Shaping a nanobody against a Lactobacillales LpdD-like protein

This site on the LpdD-like chaperone-like domain-containing protein from Lactobacillales mixes acidic helix residues, basic side chains and hydrophobic patches. A binder has to cover the nonpolar surface while giving polar partners to the charged groups it takes out of water.

Target sequence: MATFEVTEYGYSIQVQVDYIGADLFIQLTGGSHPHIGTVTTYCKENADKQVVRFPSHSGRFHKDDVLADVLLEEIAELLPQNCVITSGVHVDGISKEQIAGAFEMTKELASKIGTWLKIEKSPISHPKYQTIN

Starting nanobody: QVQLQESGGGLVQAGGSLRLSCTTSGRTYFIELVSWFRQAPGEEREFVGAIRVKDGSTYYADSVKGRFTISRDNAKNTFYLQMNSLKTEDTAVYYCAASFNAHVIEADYIRYWGQGTQVTVSS

Modelled complex:
Amino acid sequence: MATFEVTEYGYSIQVQVDYIGADLFIQLTGGSHPHIGTVTTYCKENADKQVVRFPSHSGRFHKDDVLADVLLEEIAELLPQNCVITSGVHVDGISKEQIAGAFEMTKELASKIGTWLKIEKSPISHPKYQTIN
Amino acid sequence: QVQLQESGGGLVQAGGSLRLSCTTSGRTYFIELVSWFRQAPGEEREFVGAIRVKDGSTYYADSVKGRFTISRDNAKNTFYLQMNSLKTEDTAVYYCAASFNAHVIEADYIRYWGQGTQVTVSS
């Protein structure tokens, strides 16, 4: 389990990264009201991406999966297998500078995740292709 | 990661036609939506239309419906904006943009943009 945070443009974005076996579970949150706005899934084997979007009822960063896409774009080649990313960032009255900042901060977080994946590339088990009884 | 390049802009008389091209390169597998925007001097970028990559469905701003058509060359990662019955108010810099999310049509949430190509419609 690892946690990374970047603070700029007057708010913070955080990621929590956990292995579930060889798969990754990533929680991306930020701003004043962290939440789960979207769930992105990625299958490394066939490069298949799926997104579930929960309804938005405010003027918050309602396209949270755009930030999950930034993470995935940077780390997809480093993923061991499947990945799930939850995303929920809310900044009251977000400015254009803060929107652009969200992409920049998330890219920095993605770089930190990538570095961590290279260090922890065999944390648990890798015998997925054969089972020895 | 994704690069976009527009071409085909120029000067055209009102009532005329022009076809713009947008060539995509890089990590194009993740592109779900290609959009066209335009920007007149002193104005915000305005949505013109979009095409969903997976099924080819198109969507247009009301101001251009029936006059503009978006299409794709399947083999070349190239998208076209056919502009017919041009009006002087269509004068703008035209941009193509790419989104990894098919629902993202707001300019502030789009990360990948071409450099723009000028379209000038004279009366």
């Amino acid at each position: 389990m690892a946690t990374f945070e970047v603070t700029e443009y007057g708010y913070s974005i955080q990621v929590q990264v956990d292995y579930i076996g060889a798969d990754l579970f990533i929680q991306l949150t930020g701003g004043s009201h962290p939440h789960i706005g979207t769930v992105t899934t990625y299958c490394k084997e066939n490069a298949d991406k799926q997104v579930v979007r929960f309804p938005s009822h405010s003027g918050r960063f309602h396209k949270d999966d755009v930030l999950a896409d930034v993470l995935l774009e940077e780390i997809a080649e480093l993923l061991p297998q499947n990945c799930v990313i939850t995303s929920g960032v809310h900044v009251d009255g977000i400015s254009k500078e803060q929107i652009a900042g969200a992409f920049e901060m998330t890219k920095e977080l993605a770089s930190k995740i990538g570095t961590w994946l290279k260090i922890e590339k065999s944390p648990i088990s890798h015998p997925k292709y054969q089972t020895i009884n | 990661q994704v690069q976009l390049q527009e071409s085909g802009g120029g000067l055209v008389q009102a009532g005329g036609s022009l076809r713009l091209s947008c060539t995509t390169s890089g990590r194009t597998y993740f592109i779900e939506l290609v959009s066209w925007f335009r920007q007149a001097p002193g104005e915000e970028r305005e949505f013109v239309g979009a095409i969903r990559v997976k099924d080819g469905s198109t969507y247009y701003a009301d101001s251009v419906k029936g006059r503009f058509t978006i299409s794709r060359d399947n083999a070349k990662n190239t998208f076209y904006l056919q502009m017919n019955s041009l009006k002087t108010e269509d004068t703008a810099v035209y941009y193509c943009a790419a989104s990894f999310n098919a629902h993202v049509i707001e300019a502030d949430y789009i990360r990948y943009w071409g450099q723009g190509t000028q379209v000038t419609v004279s009366s």

Residues are numbered sequentially along each chain, not by an antibody scheme. All structures and outcomes here are computed predictions, not laboratory measurements.

At the start, the nanobody's CDR3 reaches from target D65, D69 and E73 across to K96, I99 and F103, while CDR1 meets target Y42 and K49. Each design is made from, and compared with, the template, meaning the best design so far. Mutations are always in the nanobody, and target residues are marked as such.

1. N101I is predicted to impair binding. In the template, this CDR3 asparagine hydrogen-bonds to target D65. Isoleucine has no polar group to offer that carboxylate, a plausible cause, although the mutant cannot be placed reliably enough to check.

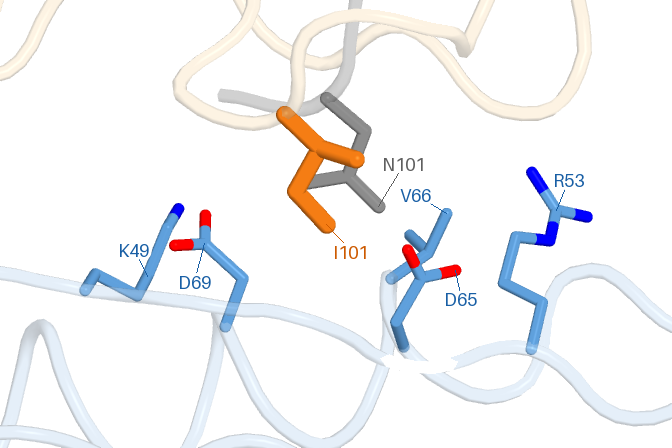
N101I, with the old side chain in gray, the new one in orange, and target K49, R53, D65, V66 and D69 in blue. Only one of the repeated predictions is pictured each time, with dashes for its possible hydrogen bonds; a bond that most other predictions lack is treated as absent in the text.

2. F100K gives a large predicted loss. The CDR3 phenylalanine rests on target D69 and E73, and its backbone hydrogen-bonds to target K49. Lysine might pair with those acids, but it might also repel target K49. With no dependable model of the complex, the cause stays open.

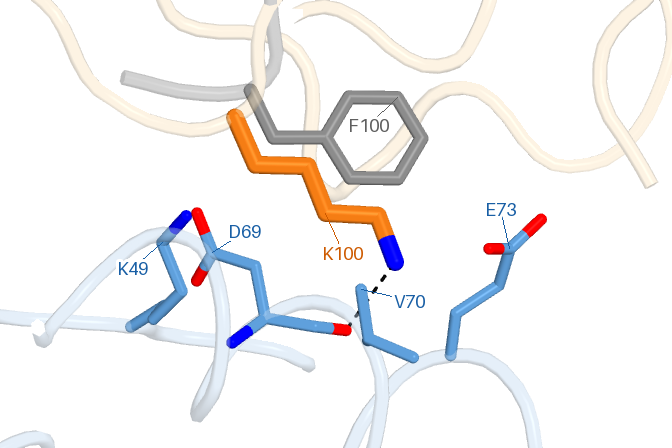
F100K beside target K49, D69, V70 and E73.

3. Y29S+F100N is superior by the score and becomes the template. In CDR1, S29 gives up the tyrosine's contacts with target A47. N100 keeps the backbone bond to target K49 and the packing on target D69, while F30 takes over the packing on target E73. A smaller polar residue may suit this acidic surface, but neither mutation is tested alone.

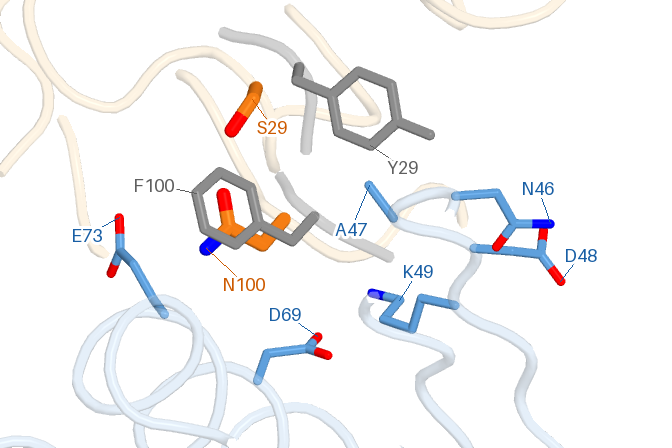
Y29S+F100N with target A47, K49, D69 and E73.

4. F30Y+V104K is expected to reduce affinity sharply. In CDR1, F30 nestles among target Y42, L72, E73 and A76, while V104 in CDR3 only grazes target V66. A hydroxyl and a charge may be costly near these largely nonpolar surfaces, though the new contacts cannot be modelled with confidence.

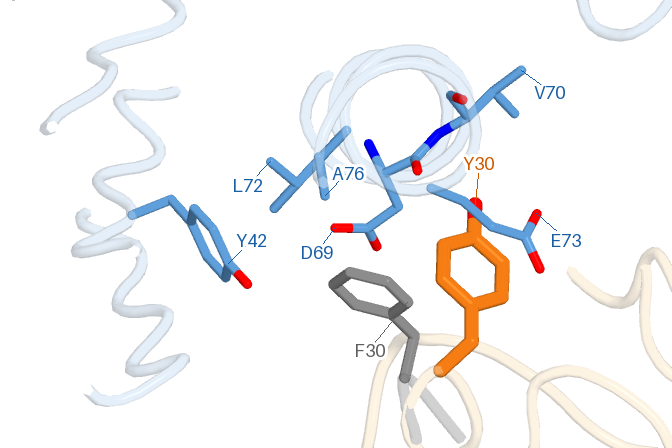
F30Y laid onto the template's pose, among target Y42, L72, E73 and A76.

5. N101Y+R111L scores far below the template, and its placement is uncertain. It replaces the amide that bonds to target D65 with a bulky ring. It also removes a CDR3 arginine that forms a salt bridge with target E73 and lies against target V70 and F103. Either change could be responsible.

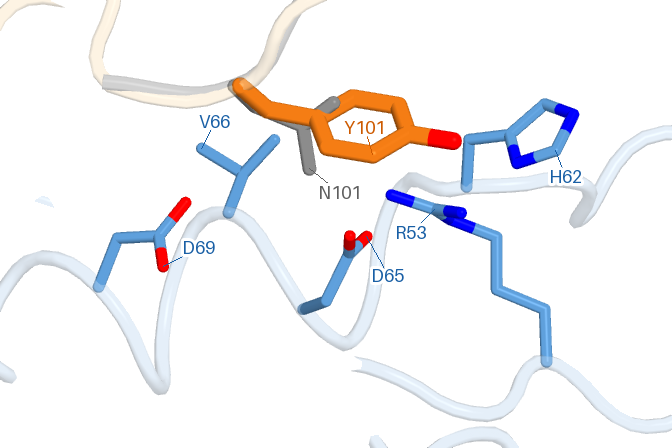
N101Y laid onto the template's pose, near target R53, D65, V66 and D69.

6. F30Y+N101T brings a predicted loss. Y30 still touches target E73 but leaves target Y42, L72 and A76. T101 rests on target D65 and V66 without the asparagine's hydrogen bond. H103 picks up a bond to target D65, apparently too little to compensate.

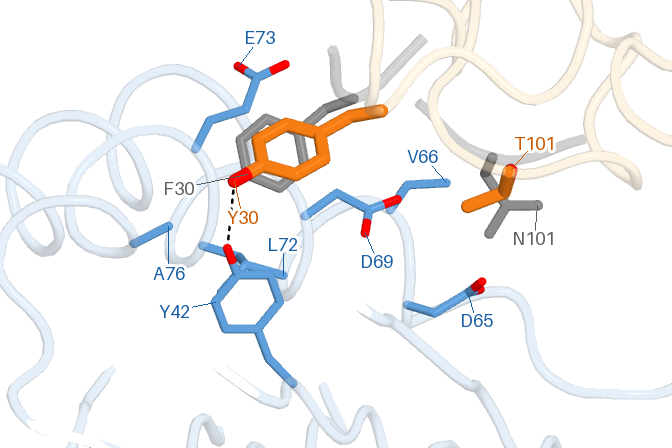
F30Y+N101T with target Y42, D65, V66, L72, E73 and A76.

7. V104I+R111K is predicted to impair binding severely. Both mutations look conservative, yet no trustworthy complex emerges. Lysine may not reproduce the arginine's fit with target V70, E73 and F103, or isoleucine may crowd target V66, which valine only brushes.

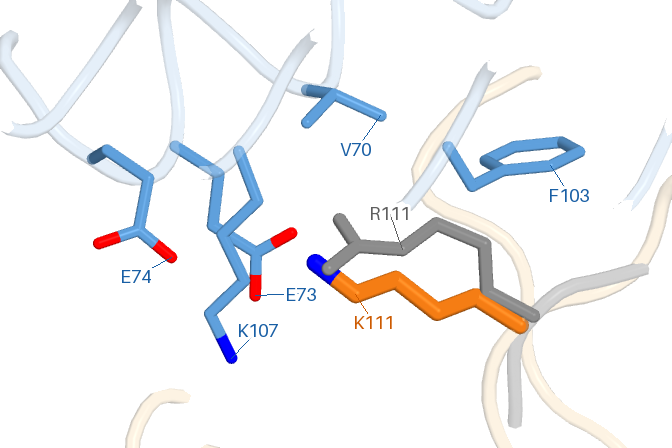
R111K near target V70, E73, E74, F103 and K107.

8. H103Y is inferior by the score. Both rings lie against target R53 from this CDR3 position. Elsewhere, N101 gains contact with target V66 and F30 loses target L72. These small shifts do not clearly explain the result.

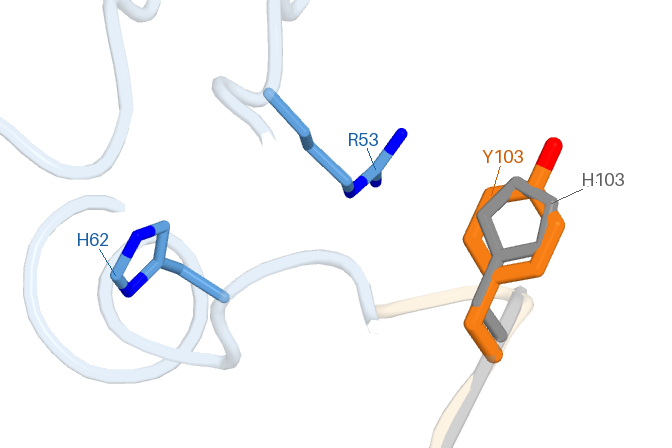
H103Y beside target R53 and H62.

9. H103T+V104T is expected to reduce affinity. T103 merely skims target R53, where histidine packed. T104 and N101 settle against target V66, and CDR3 adds contacts with target F61 and D69, but F30 leaves target Y42 and L72. Gains in one loop may come at another's expense.

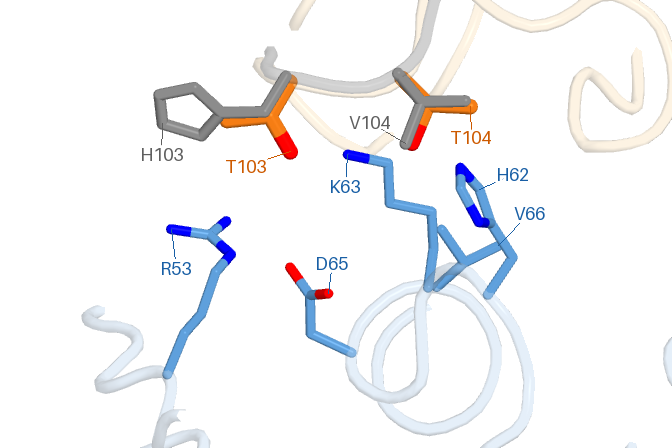
H103T+V104T with target R53, K63, D65 and V66.

10. R27K+Y112V produces a large predicted loss. In the template, R27 of CDR1 bonds to the backbone of target E73 and pairs with target E74, while Y112 of CDR3 hydrogen-bonds to and packs against target E73. The mutant's position is unresolved, but disturbing both contacts with this glutamate is a possible cause.

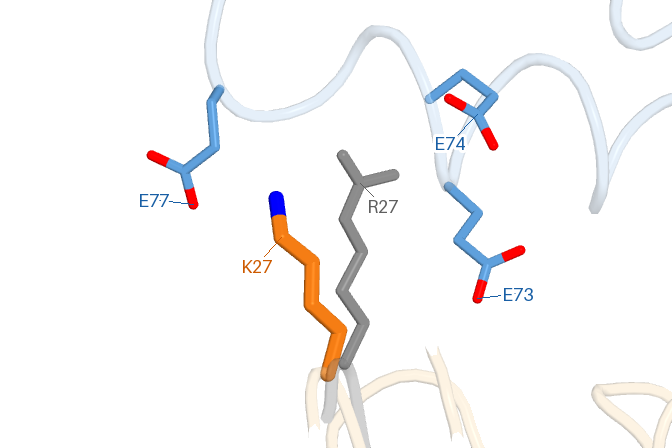
R27K laid onto the template's pose, near target E73, E74 and E77.

11. Y109W is predicted to improve binding and is carried forward. The CDR3 tyrosine touches target K63 and I99; tryptophan keeps both and extends to target V66 and F103. Elsewhere, Q1 gains a hydrogen bond to target E74 and R111 leaves target V70. This single mutation earns the credit, probably because the larger indole covers more hydrophobic surface.

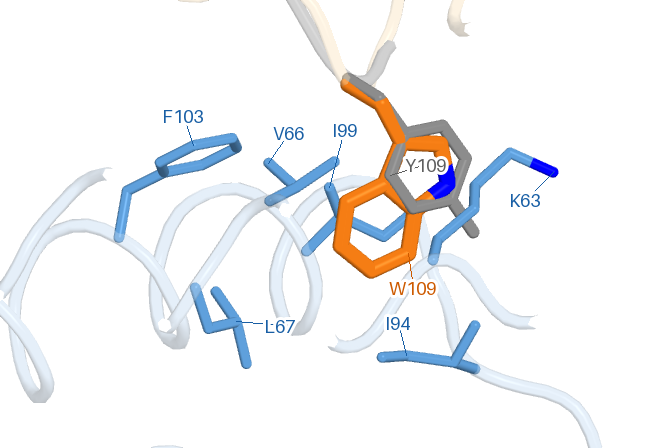
Y109W among target K63, V66, I94, I99 and F103.

12. R27K+D108W is inferior to the new template by the score. K27 preserves the bond to the backbone of target E73. In CDR3, W108 keeps contact with target K96 but loses target I99, despite its size. Removing a negative charge beside the target's lysine may also matter.

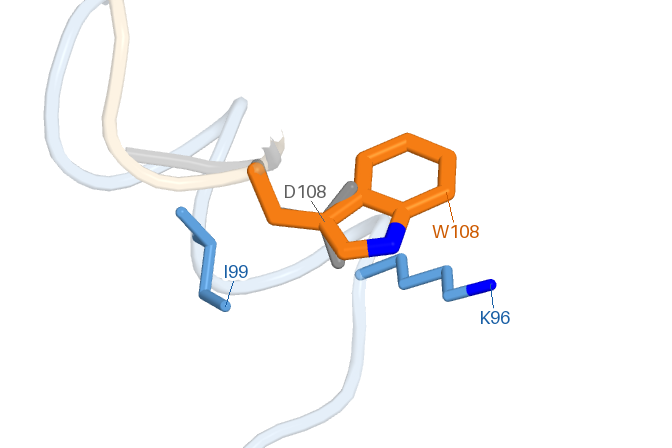
D108W beside target K96 and I99.

13. With R27K+Y112W, affinity is expected to fall. Both positions lose their hydrogen bonds to target E73: K27 makes no lasting contact, and W112 only brushes the surface. F30 also leaves target E73 and A76. New contacts with target K49 and R53 seem not to offset the looser hold on the helix.

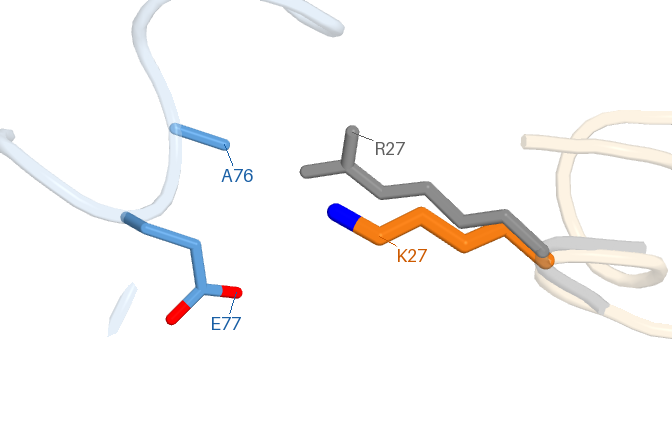
R27K near target A76 and E77, with the old binder laid onto the new pose.

14. N100H+W109Y leads to a large predicted loss. H100 retains the asparagine's contacts and adds target E73, whereas Y109 keeps only target I99, losing target K63, V66 and F103. Design 11 suggests that giving up tryptophan contributes, though histidine may add to the cost.

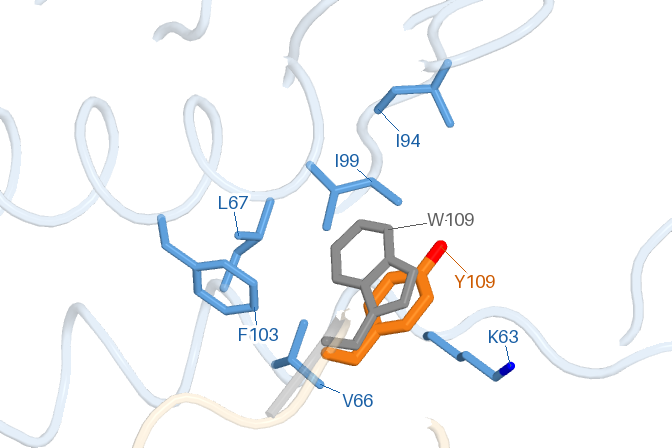
W109Y among target K63, V66, I94, I99 and F103.

15. N101S+Y112K is expected to enhance affinity, and both mutations enter the template. Serine keeps the hydrogen bond to target D65, and K112 replaces the tyrosine's hydrogen bond to target E73 with a salt bridge. K54 in CDR2 now bonds to the backbone of target K49 and W109 reaches target I94, while Q1 releases target E74. The charge pair is an appealing explanation, but its effect is not isolated.

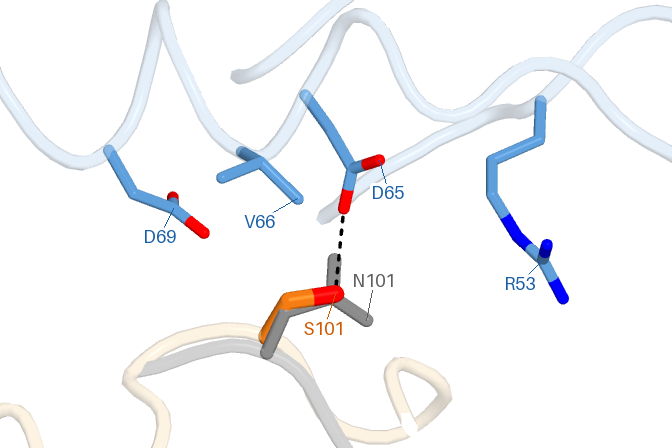
N101S with target R53, D65, V66 and D69.

16. R27K+S101W is far inferior by the score and yields no reliable complex. Tryptophan is probably too bulky for the place where serine bonds to target D65. Losing the arginine that bonds to the backbone of target E73 may contribute too.

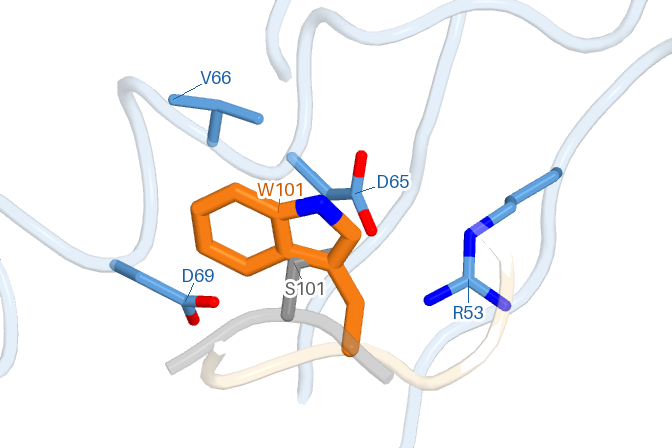
S101W with target R53, D65, V66 and D69.

17. S101N+H103T leaves predicted binding about level, so the template stays. N101 bonds to target D65 and D69 and touches target V66. T103 exchanges the histidine's bonds to target R53 and D65 for packing on target F61. These changes may roughly cancel.

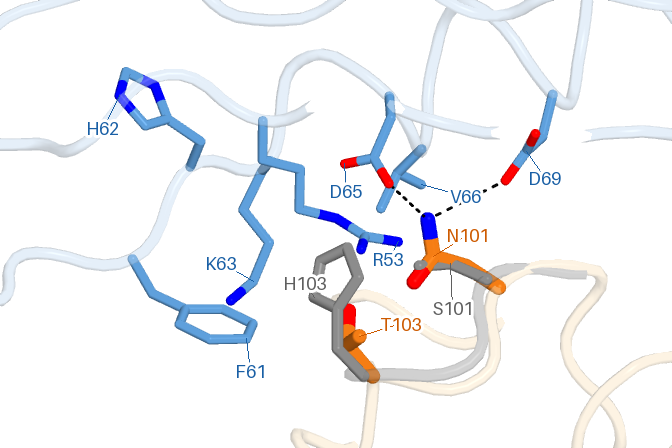
S101N+H103T with target R53, F61, D65, V66 and D69.

18. S101H is predicted to impair binding greatly. Histidine gives up the serine's bond to target D65 and engages target R53, H62 and K63. The nanobody shifts, with R27 losing target E73 and F30 losing target L72 and E73. The larger side chain appears to gain local contacts by pulling CDR1 off the helix.

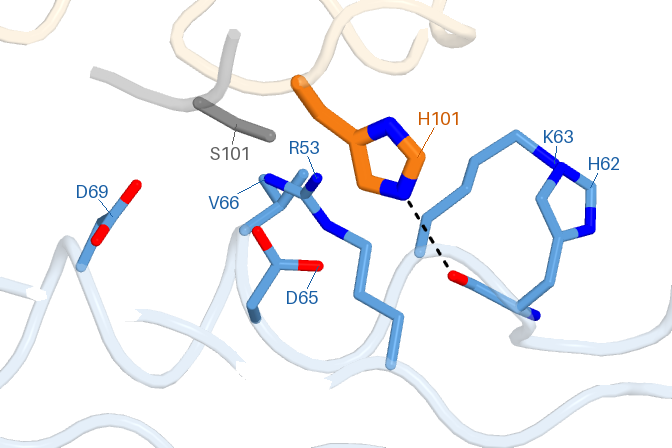
S101H among target R53, H62, K63 and D65.

Design 15 is the best overall. It carries Y29S+F100N+N101S+Y109W+Y112K, with a confidently modelled interface and a large predicted gain over the start.

Final nanobody: QVQLQESGGGLVQAGGSLRLSCTTSGRTSFIELVSWFRQAPGEEREFVGAIRVKDGSTYYADSVKGRFTISRDNAKNTFYLQMNSLKTEDTAVYYCAASNSAHVIEADWIRKWGQGTQVTVSS

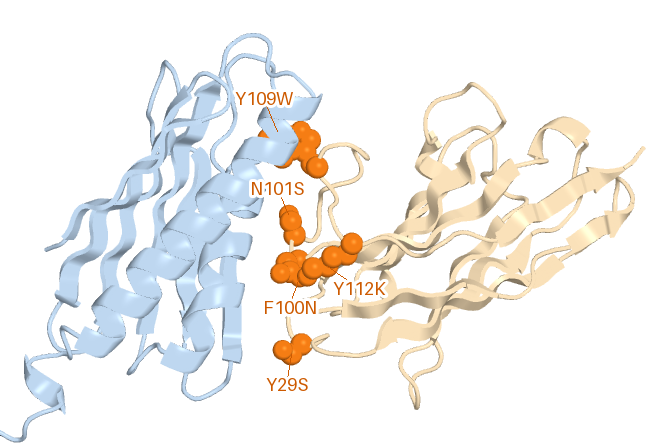
The final complex, with the target in pale blue, the nanobody in pale orange and side chains that differ from the start as orange spheres.

For this target, the predictions favor aromatic anchors with well-matched polar contacts around them. F30 covers target Y42, L72 and A76, and W109 covers target I94, I99 and F103. Tyrosine is inferior at 109, and both designs containing it at 30 lose, although each has a second mutation.

Facing target D65 and D69, compact polar side chains are favored: asparagine at 100, and serine or asparagine at 101. Target E73 is held by R27, N100 and K112, while the nanobody's E32, E44 and E106 pair with target K49, K96 and K63, respectively. H103 bridges target R53 and D65, though threonine is tolerated there in one combination.

The predictions argue against lysine at 100, bulky or nonpolar residues at 101, and tyrosine at 103. Replacing R27, V104, D108 or R111 also accompanies predicted losses, but that evidence comes only from paired mutations.